# Reshaping a nanobody against an FMN reductase

On this FMN reductase from Propionibacteriaceae, a nanobody covers a surface of loop, helix and strand where arginines lie beside small and hydrophobic side chains.

Target sequence: MSSARQVVVVSGNPRPGSRTSTIATRLAAELGTPQVIELGELAPEFFAADSVAIDAARKSVAEADVLVVATPSYKGSFTGLLKVFLDGFGTGALAGRDVHPVVLAASPAHVGSTTEHLQVVLSELGLQVVPGLALTEEDLVRVDALIAEVAADER

Starting nanobody: QVQLQESGGGLVQPGGSLRLSCAASGSTSSIFAMGWYRQVPGKERELVATIDIFGITYFADSARGRFTISRGNAKNTVYLQMNNLKPEDTAVYYCWSESISMSEPDTWGQGTQVTVSS

Predicted structure:
Amino acid sequence: MSSARQVVVVSGNPRPGSRTSTIATRLAAELGTPQVIELGELAPEFFAADSVAIDAARKSVAEADVLVVATPSYKGSFTGLLKVFLDGFGTGALAGRDVHPVVLAASPAHVGSTTEHLQVVLSELGLQVVPGLALTEEDLVRVDALIAEVAADER
Amino acid sequence: QVQLQESGGGLVQPGGSLRLSCAASGSTSSIFAMGWYRQVPGKERELVATIDIFGITYFADSARGRFTISRGNAKNTVYLQMNNLKPEDTAVYYCWSESISMSEPDTWGQGTQVTVSS
Repeated sequence: MSSARQVVVVSGNPRPGSRTSTIATRLAAELGTPQVIELGELAPEFFAADSVAIDAARKSVAEADVLVVATPSYKGSFTGLLKVFLDGFGTGALAGRDVHPVVLAASPAHVGSTTEHLQVVLSELGLQVVPGLALTEEDLVRVDALIAEVAADER
Repeated sequence: QVQLQESGGGLVQPGGSLRLSCAASGSTSSIFAMGWYRQVPGKERELVATIDIFGITYFADSARGRFTISRGNAKNTVYLQMNNLKPEDTAVYYCWSESISMSEPDTWGQGTQVTVSS
């Protein structure tokens, strides 16, 4: 039983409750106890000089046992909303933590490019990038099986 | 094309309950998720609750614990059961659907008014 591990989900989709967020949360629930950060709910705060909500969200990420970082593909890459959140961490600041990337895109090419771009940024933060989900529209109908495979491999 | 028809809005006292219904027609096999958003005049439309083809639900914090969402037997109808209603729940409630195709736009109903007032 993995309920003692804190798994923080960062959803980069600007729409709360998106399939990005719900799929990432389902994966996180197989890995431990999920805590979900919906960046879409924080979006207005990124233009404020000081944001308690953003500071608290980044602290939760820094304290997590495991991370799940999720994004749709926008223009072949991860969302700018996710990038601005991640830019608040210094190089190597998250060292010693595993991250499961979750990428959703309409095409395999965009899944590939988005995953590659995200992995570069996550590695710069010191995270150990481990297997996650790289999903096209065709994968959505069997997403339960794909989640189970990732969770089984992590054990 | 998917078309959405809401019903069930109305006037209710604080603490009361109301059940909204939404029936989808047209290309319903393309639906990935359905749910409700709501809008107060002068504010942005906000998410209330969704349910996807796997039965997985999501609730905004303001709705969690008070509202439930379910699908009808044919899975082309969604229901929002709203309990312990508060004046701040007063809004126009829009049925919403999302296509399994990520390139297709979301579909919206015309909205139904819910008013919570003594």

Numbering runs sequentially along each chain, without an antibody scheme. All structures and outcomes here are computed, not measured: each substitution is judged by how a structure prediction rates the interface.

At the start, the nanobody's Phe32 in CDR1 rests against target Arg19 and Leu140, while CDR2 stretches from target Pro16 to Val143. In CDR3, Glu98 forms salt bridges with target Arg15 and Arg19.

## Step 1: Isoleucine 100 to glutamine

The predicted effect is negative. In CDR3, Ile100 has a backbone hydrogen bond to target Arg19. Glutamine could in principle keep it, but the complex becomes too uncertain to tell. Isoleucine stays.

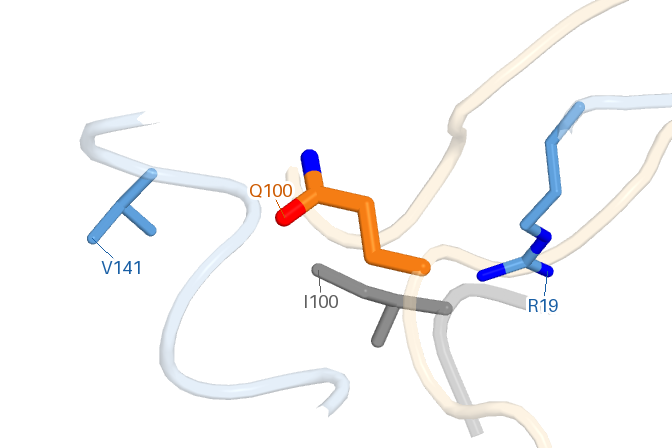
Isoleucine 100 (gray) to glutamine (orange), with target Arg19 and Val141 in blue. These views use one predicted model apiece and draw its polar contacts as dashes; some don't hold up in repeat predictions, and the text doesn't count them.

## Step 2: Isoleucine 56 to threonine, serine 99 to threonine

Computed binding goes up, and both substitutions are kept. In CDR2, Thr56 retains isoleucine's contact with target Arg26 and adds Thr22 on the same helix. In CDR3, Thr99 preserves serine's backbone hydrogen bond to target Arg19. Either change could be responsible.

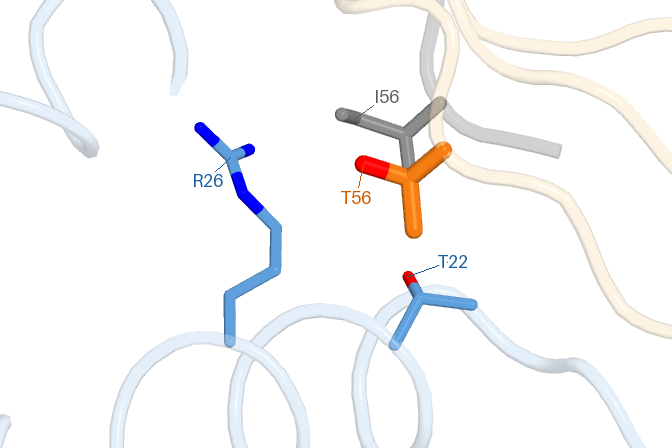
Isoleucine 56 to threonine, beside target Thr22 and Arg26.

## Step 3: Isoleucine 100 to asparagine

Predicted binding is far weaker than for the best design so far. Ile100 now lies against target Leu140 as well as bonding to Arg19, and with asparagine the nanobody has no reliable placement. Losing that hydrophobic contact may matter in this design.

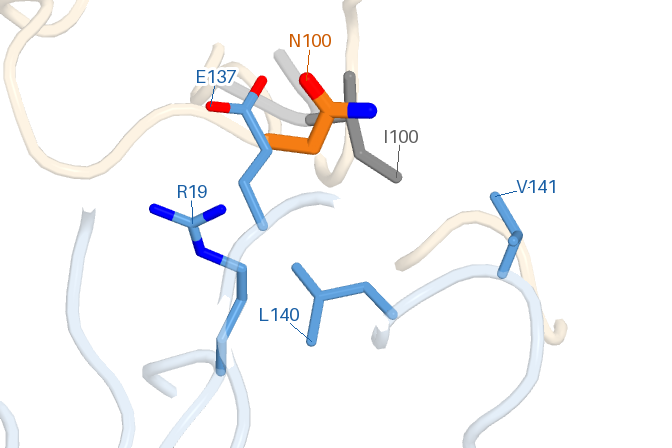
Isoleucine 100 to asparagine, near target Arg19, Glu137 and Leu140.

## Step 4: Aspartate 52 to serine

Predicted affinity increases, so serine is carried forward. Asp52 in CDR2 only grazes target Thr22 and Arg26, and serine grazes just Thr22. Elsewhere, the nanobody's Phe32 gains target Thr22 and Ile23, and its Tyr58 reaches Glu41, although its Thr56 leaves Arg26 and its Ile100 loses the bond to Arg19. A smaller, neutral residue may let the loops settle differently.

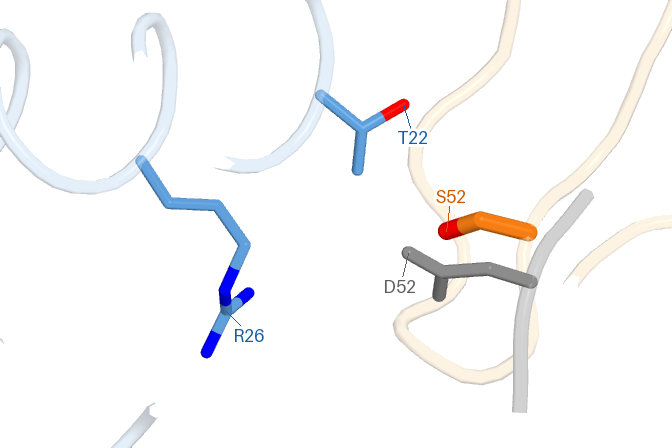
Aspartate 52 to serine, facing target Thr22 and Arg26.

## Step 5: Threonine 56 to alanine, threonine 99 to lysine

This pair is predicted to diminish binding greatly. Thr56 touches target Thr22 and Thr99 bonds to target Arg19, whereas the variant's contacts are uncertain. Alanine offers less packing surface and lysine brings positive charge near an arginine, so both are suspects.

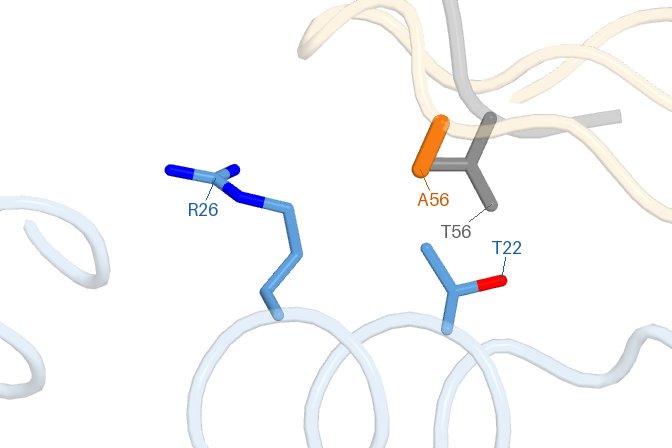
Threonine 56 to alanine, with target Thr22 and Arg26.

## Step 6: Serine 101 to tyrosine, methionine 102 to tyrosine

Computed binding goes down. In CDR3, Tyr101 trades serine's backbone hydrogen bond to target Arg19 for packing against Glu137. Tyr102 occupies methionine's site by target Leu104 and Ala105, adding Ala106 but losing Leu140. Two rings may be too bulky here, and neither is kept.

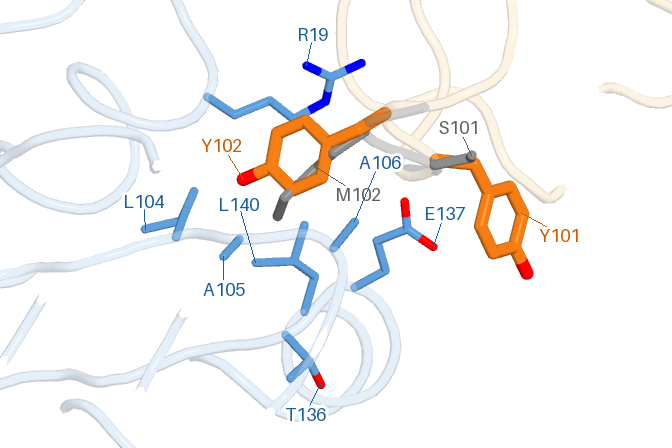
Serine 101 and methionine 102 to tyrosine, among target Arg19, Leu104, Glu137 and Leu140.

## Step 7: Threonine 99 to aspartate

Predicted affinity decreases sharply. An acid near target Arg19 looks attractive, but Thr99's link to that arginine is a backbone hydrogen bond, and aspartate yields no dependable complex. The side chain may matter more for loop shape than for charge pairing.

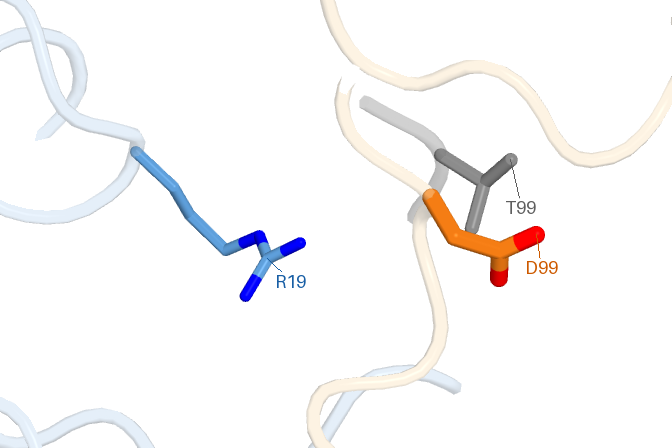
Threonine 99 to aspartate, next to target Arg19.

## Step 8: Serine 52 to threonine, phenylalanine 54 to leucine

Together these make predicted binding weaker, and both are dropped. In CDR2, Thr52 presses more closely on target Thr22, while Leu54 loses phenylalanine's contact there, keeps Arg26 and Val143, and adds a backbone hydrogen bond to Arg26. The nanobody's Phe32, Tyr58 and Met102 all lose some packing, suggesting a wider shift.

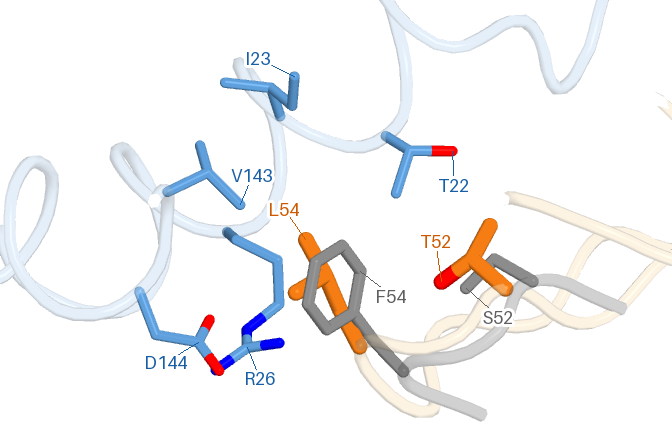
Serine 52 to threonine and phenylalanine 54 to leucine, by target Thr22, Arg26 and Val143.

## Step 9: Tyrosine 58 to tryptophan, isoleucine 100 to valine

The predicted effect is positive, giving a new best design so far. Like tyrosine, Trp58 in CDR2 covers target Pro16 and Gly17 and hydrogen bonds to Glu41. Position 100 remains peripheral, and framework Leu47 gains target Arg15. The broader ring may cover the loop better, though valine could also contribute.

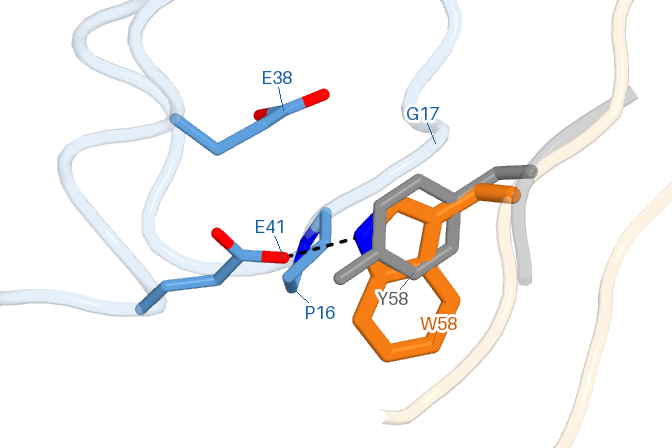
Tyrosine 58 to tryptophan, with target Pro16, Gly17 and Glu41.

## Step 10: Threonine 50 to isoleucine

This substitution is predicted to boost binding and is retained. Thr50 in CDR2 merely brushes target Arg15 and Gly17, whereas isoleucine sits against Gly17. Glycine leaves its backbone exposed, and a longer nonpolar side chain plausibly fills the space above it.

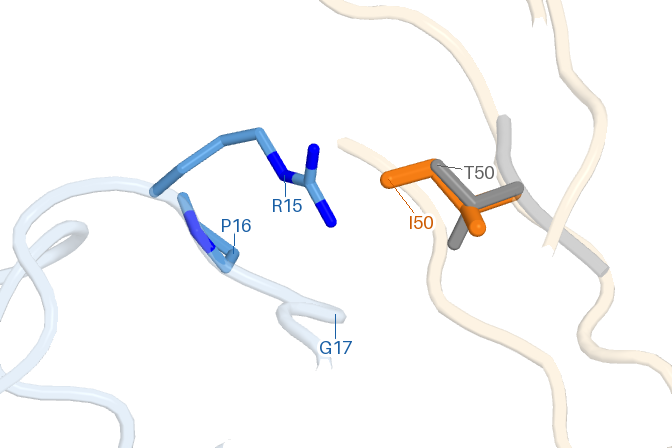
Threonine 50 to isoleucine, near target Arg15, Pro16 and Gly17.

## Step 11: Phenylalanine 54 to leucine, methionine 102 to leucine

Computed binding is essentially unchanged, so neither is adopted. Leu54 keeps phenylalanine's partners, adding target Ile23 and a backbone hydrogen bond to Arg26. Leu102 keeps methionine's except target Leu140. The nanobody's Ser52 and Thr56 also gain helix contacts, without net benefit.

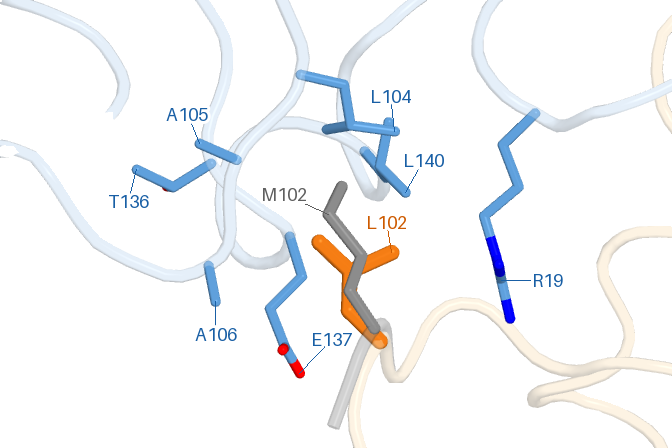
Methionine 102 to leucine, among target Leu104, Ala105, Glu137 and Leu140.

## Step 12: Valine 100 to asparagine, methionine 102 to leucine

Predicted affinity holds about level, and the pair is set aside. Asn100 meets target Leu140, which valine only skims, while Leu102 again loses it. Asparagine was very costly in step 3, so its effect apparently depends on the surrounding sequence. The contacts do not settle why.

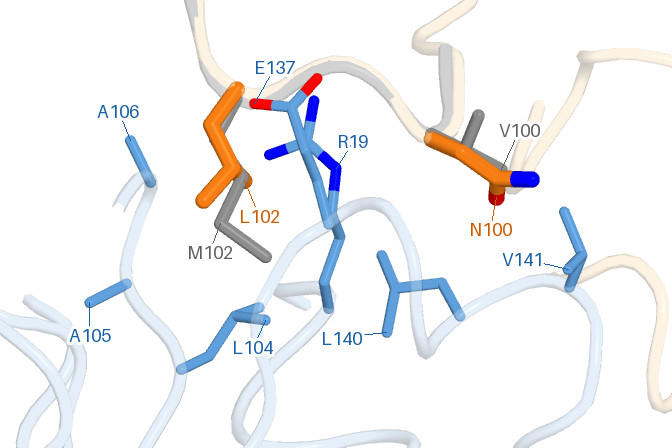
Valine 100 to asparagine and methionine 102 to leucine, near target Arg19, Glu137 and Leu140.

## Step 13: Phenylalanine 32 to tryptophan, serine 101 to alanine

The predicted effect is about neutral. Trp32 keeps target Arg19, Thr22 and Ile23 and adds Leu140, while Ala101 gives up serine's hydrogen bonds to target Arg19 and Glu137. Gain and loss may cancel, or both may be minor. Neither substitution is kept.

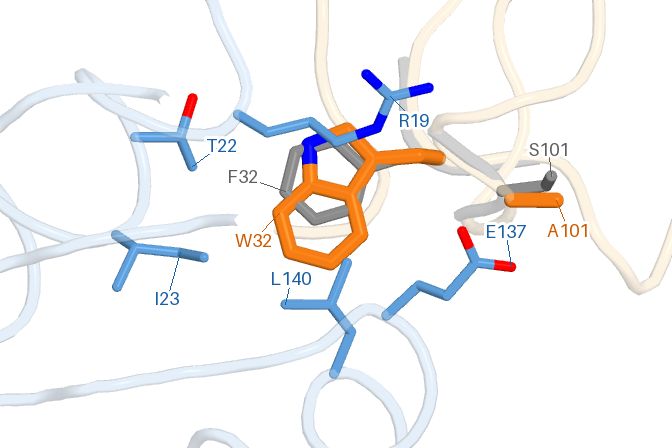
Phenylalanine 32 to tryptophan and serine 101 to alanine, with target Arg19, Ile23 and Glu137.

## Step 14: Phenylalanine 54 to proline, serine 103 to aspartate

Computed binding goes down steeply, leaving no trustworthy arrangement. Phe54 lies against target Thr22, Arg26 and Val143, whereas Ser103 in CDR3 hardly reaches target Glu137. Proline, which removes the aromatic ring and constrains the backbone, seems the likelier cause, but it is not tested alone.

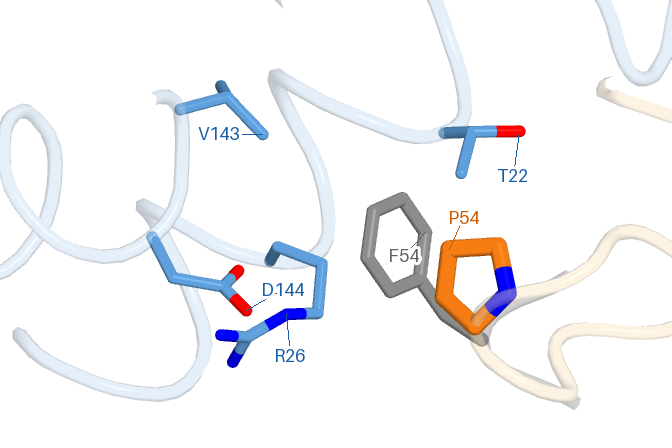
Phenylalanine 54 to proline, by target Thr22, Arg26 and Val143.

## Step 15: Phenylalanine 54 to leucine

On its own, leucine leaves predicted binding much the same. It contacts target Thr22, Arg26 and Val143 just as phenylalanine does, suggesting that hydrophobic bulk suffices. This points to Thr52 as the problem in step 8, although the background differed. Phenylalanine stays.

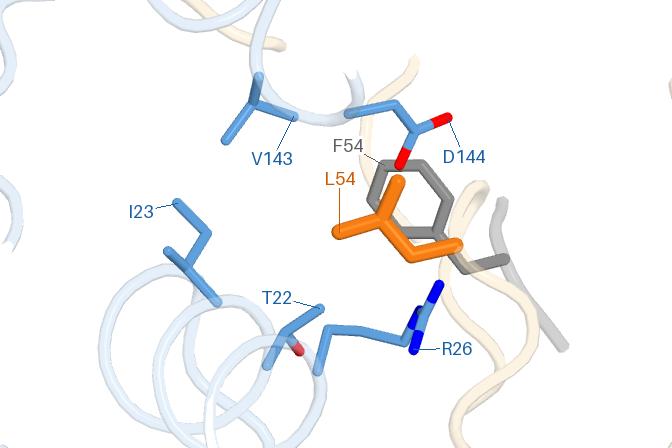
Phenylalanine 54 to leucine, with target Thr22, Arg26 and Val143.

## Step 16: Isoleucine 50 to valine, phenylalanine 54 to glutamate

The predicted effect is strongly negative, and the new contacts cannot be assigned with confidence. Valine may fall short of target Gly17, and glutamate puts a charge where phenylalanine meets target Val143. Nearby Arg26 on the target does not appear to compensate.

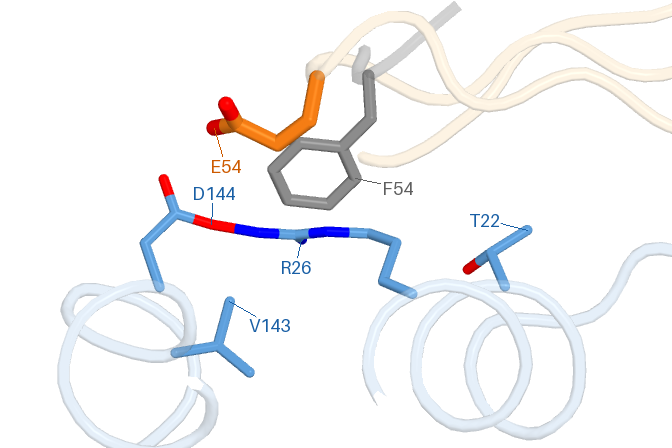
Phenylalanine 54 to glutamate, near target Arg26, Val143 and Asp144.

## Step 17: Serine 52 to tyrosine

Predicted affinity decreases greatly. Where serine only grazes target Thr22, tyrosine lies against Arg19 and Thr22 and hydrogen bonds to the backbone of Gly17, Ser18 and Arg19. However, the nanobody's Phe32 loses target Thr22 and Ile23, and its Trp58 loses the bond to Glu41. The large ring seems to win contacts at its neighbors' expense.

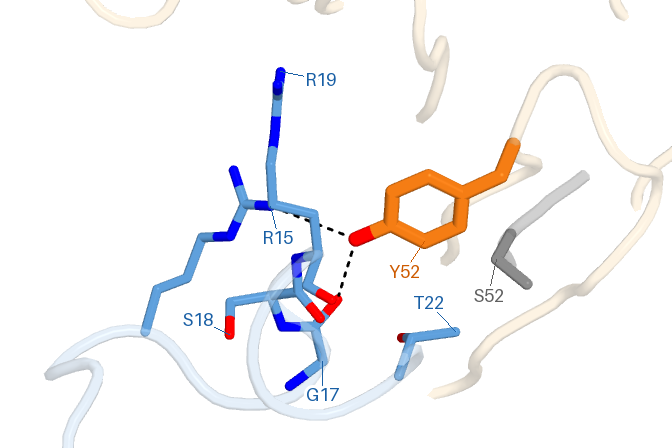
Serine 52 to tyrosine, beside target Gly17, Ser18, Arg19 and Thr22.

## Step 18: Isoleucine 50 to tryptophan

Predicted binding is much weaker. Ile50 fits against target Gly17, but with tryptophan no convincing complex emerges. The space is probably too small for it.

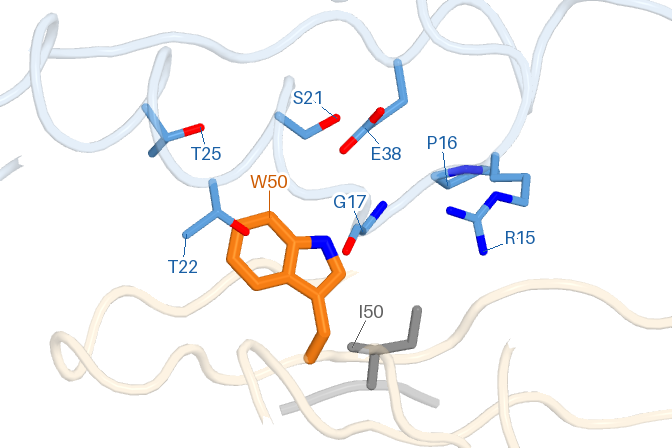
Isoleucine 50 to tryptophan, with target Arg15, Pro16 and Gly17.

## The resulting design

The best design overall comes from step 10, with far stronger predicted binding than the start. It carries threonine 50 to isoleucine, aspartate 52 to serine, isoleucine 56 to threonine, tyrosine 58 to tryptophan, serine 99 to threonine and isoleucine 100 to valine.

Final nanobody: QVQLQESGGGLVQPGGSLRLSCAASGSTSSIFAMGWYRQVPGKERELVAIISIFGTTWFADSARGRFTISRGNAKNTVYLQMNNLKPEDTAVYYCWSETVSMSEPDTWGQGTQVTVSS

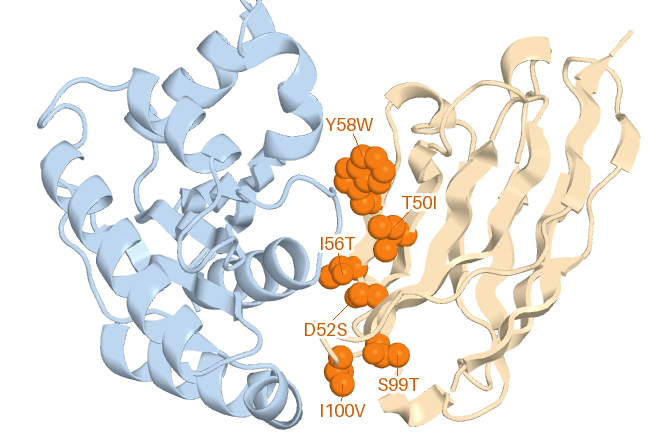
The final complex, with the target pale blue, the nanobody pale orange and the substituted side chains as orange spheres.

## What this target wants from a binder

The predictions favor close cover of the target's Pro16 and Gly17 loop, with a medium-sized hydrophobe at nanobody position 50 and an aromatic hydrogen bond donor at 58. Trp58 and framework Arg64 both engage target Glu41. Along the helices, they favor an aromatic at 32, phenylalanine or leucine at 54, and a small, neutral serine at 52.

In CDR3, the favored design uses Thr99 and Ser101 for backbone hydrogen bonds to target Arg19, and Met102, where leucine also seems tolerated, against target Leu104 and Ala105. Its Trp96 contacts target Arg15 and its Glu98 pairs with Arg15 and Arg19, though neither position is varied.

The predictions disfavor large rings at 50 or 52 and aspartate at 99. Pairs containing lysine at 99, proline or glutamate at 54, or tyrosines at 101 and 102 also fare poorly, and amides at 100 are risky. Despite the target's arginines, no variant with an added acid improves computed binding.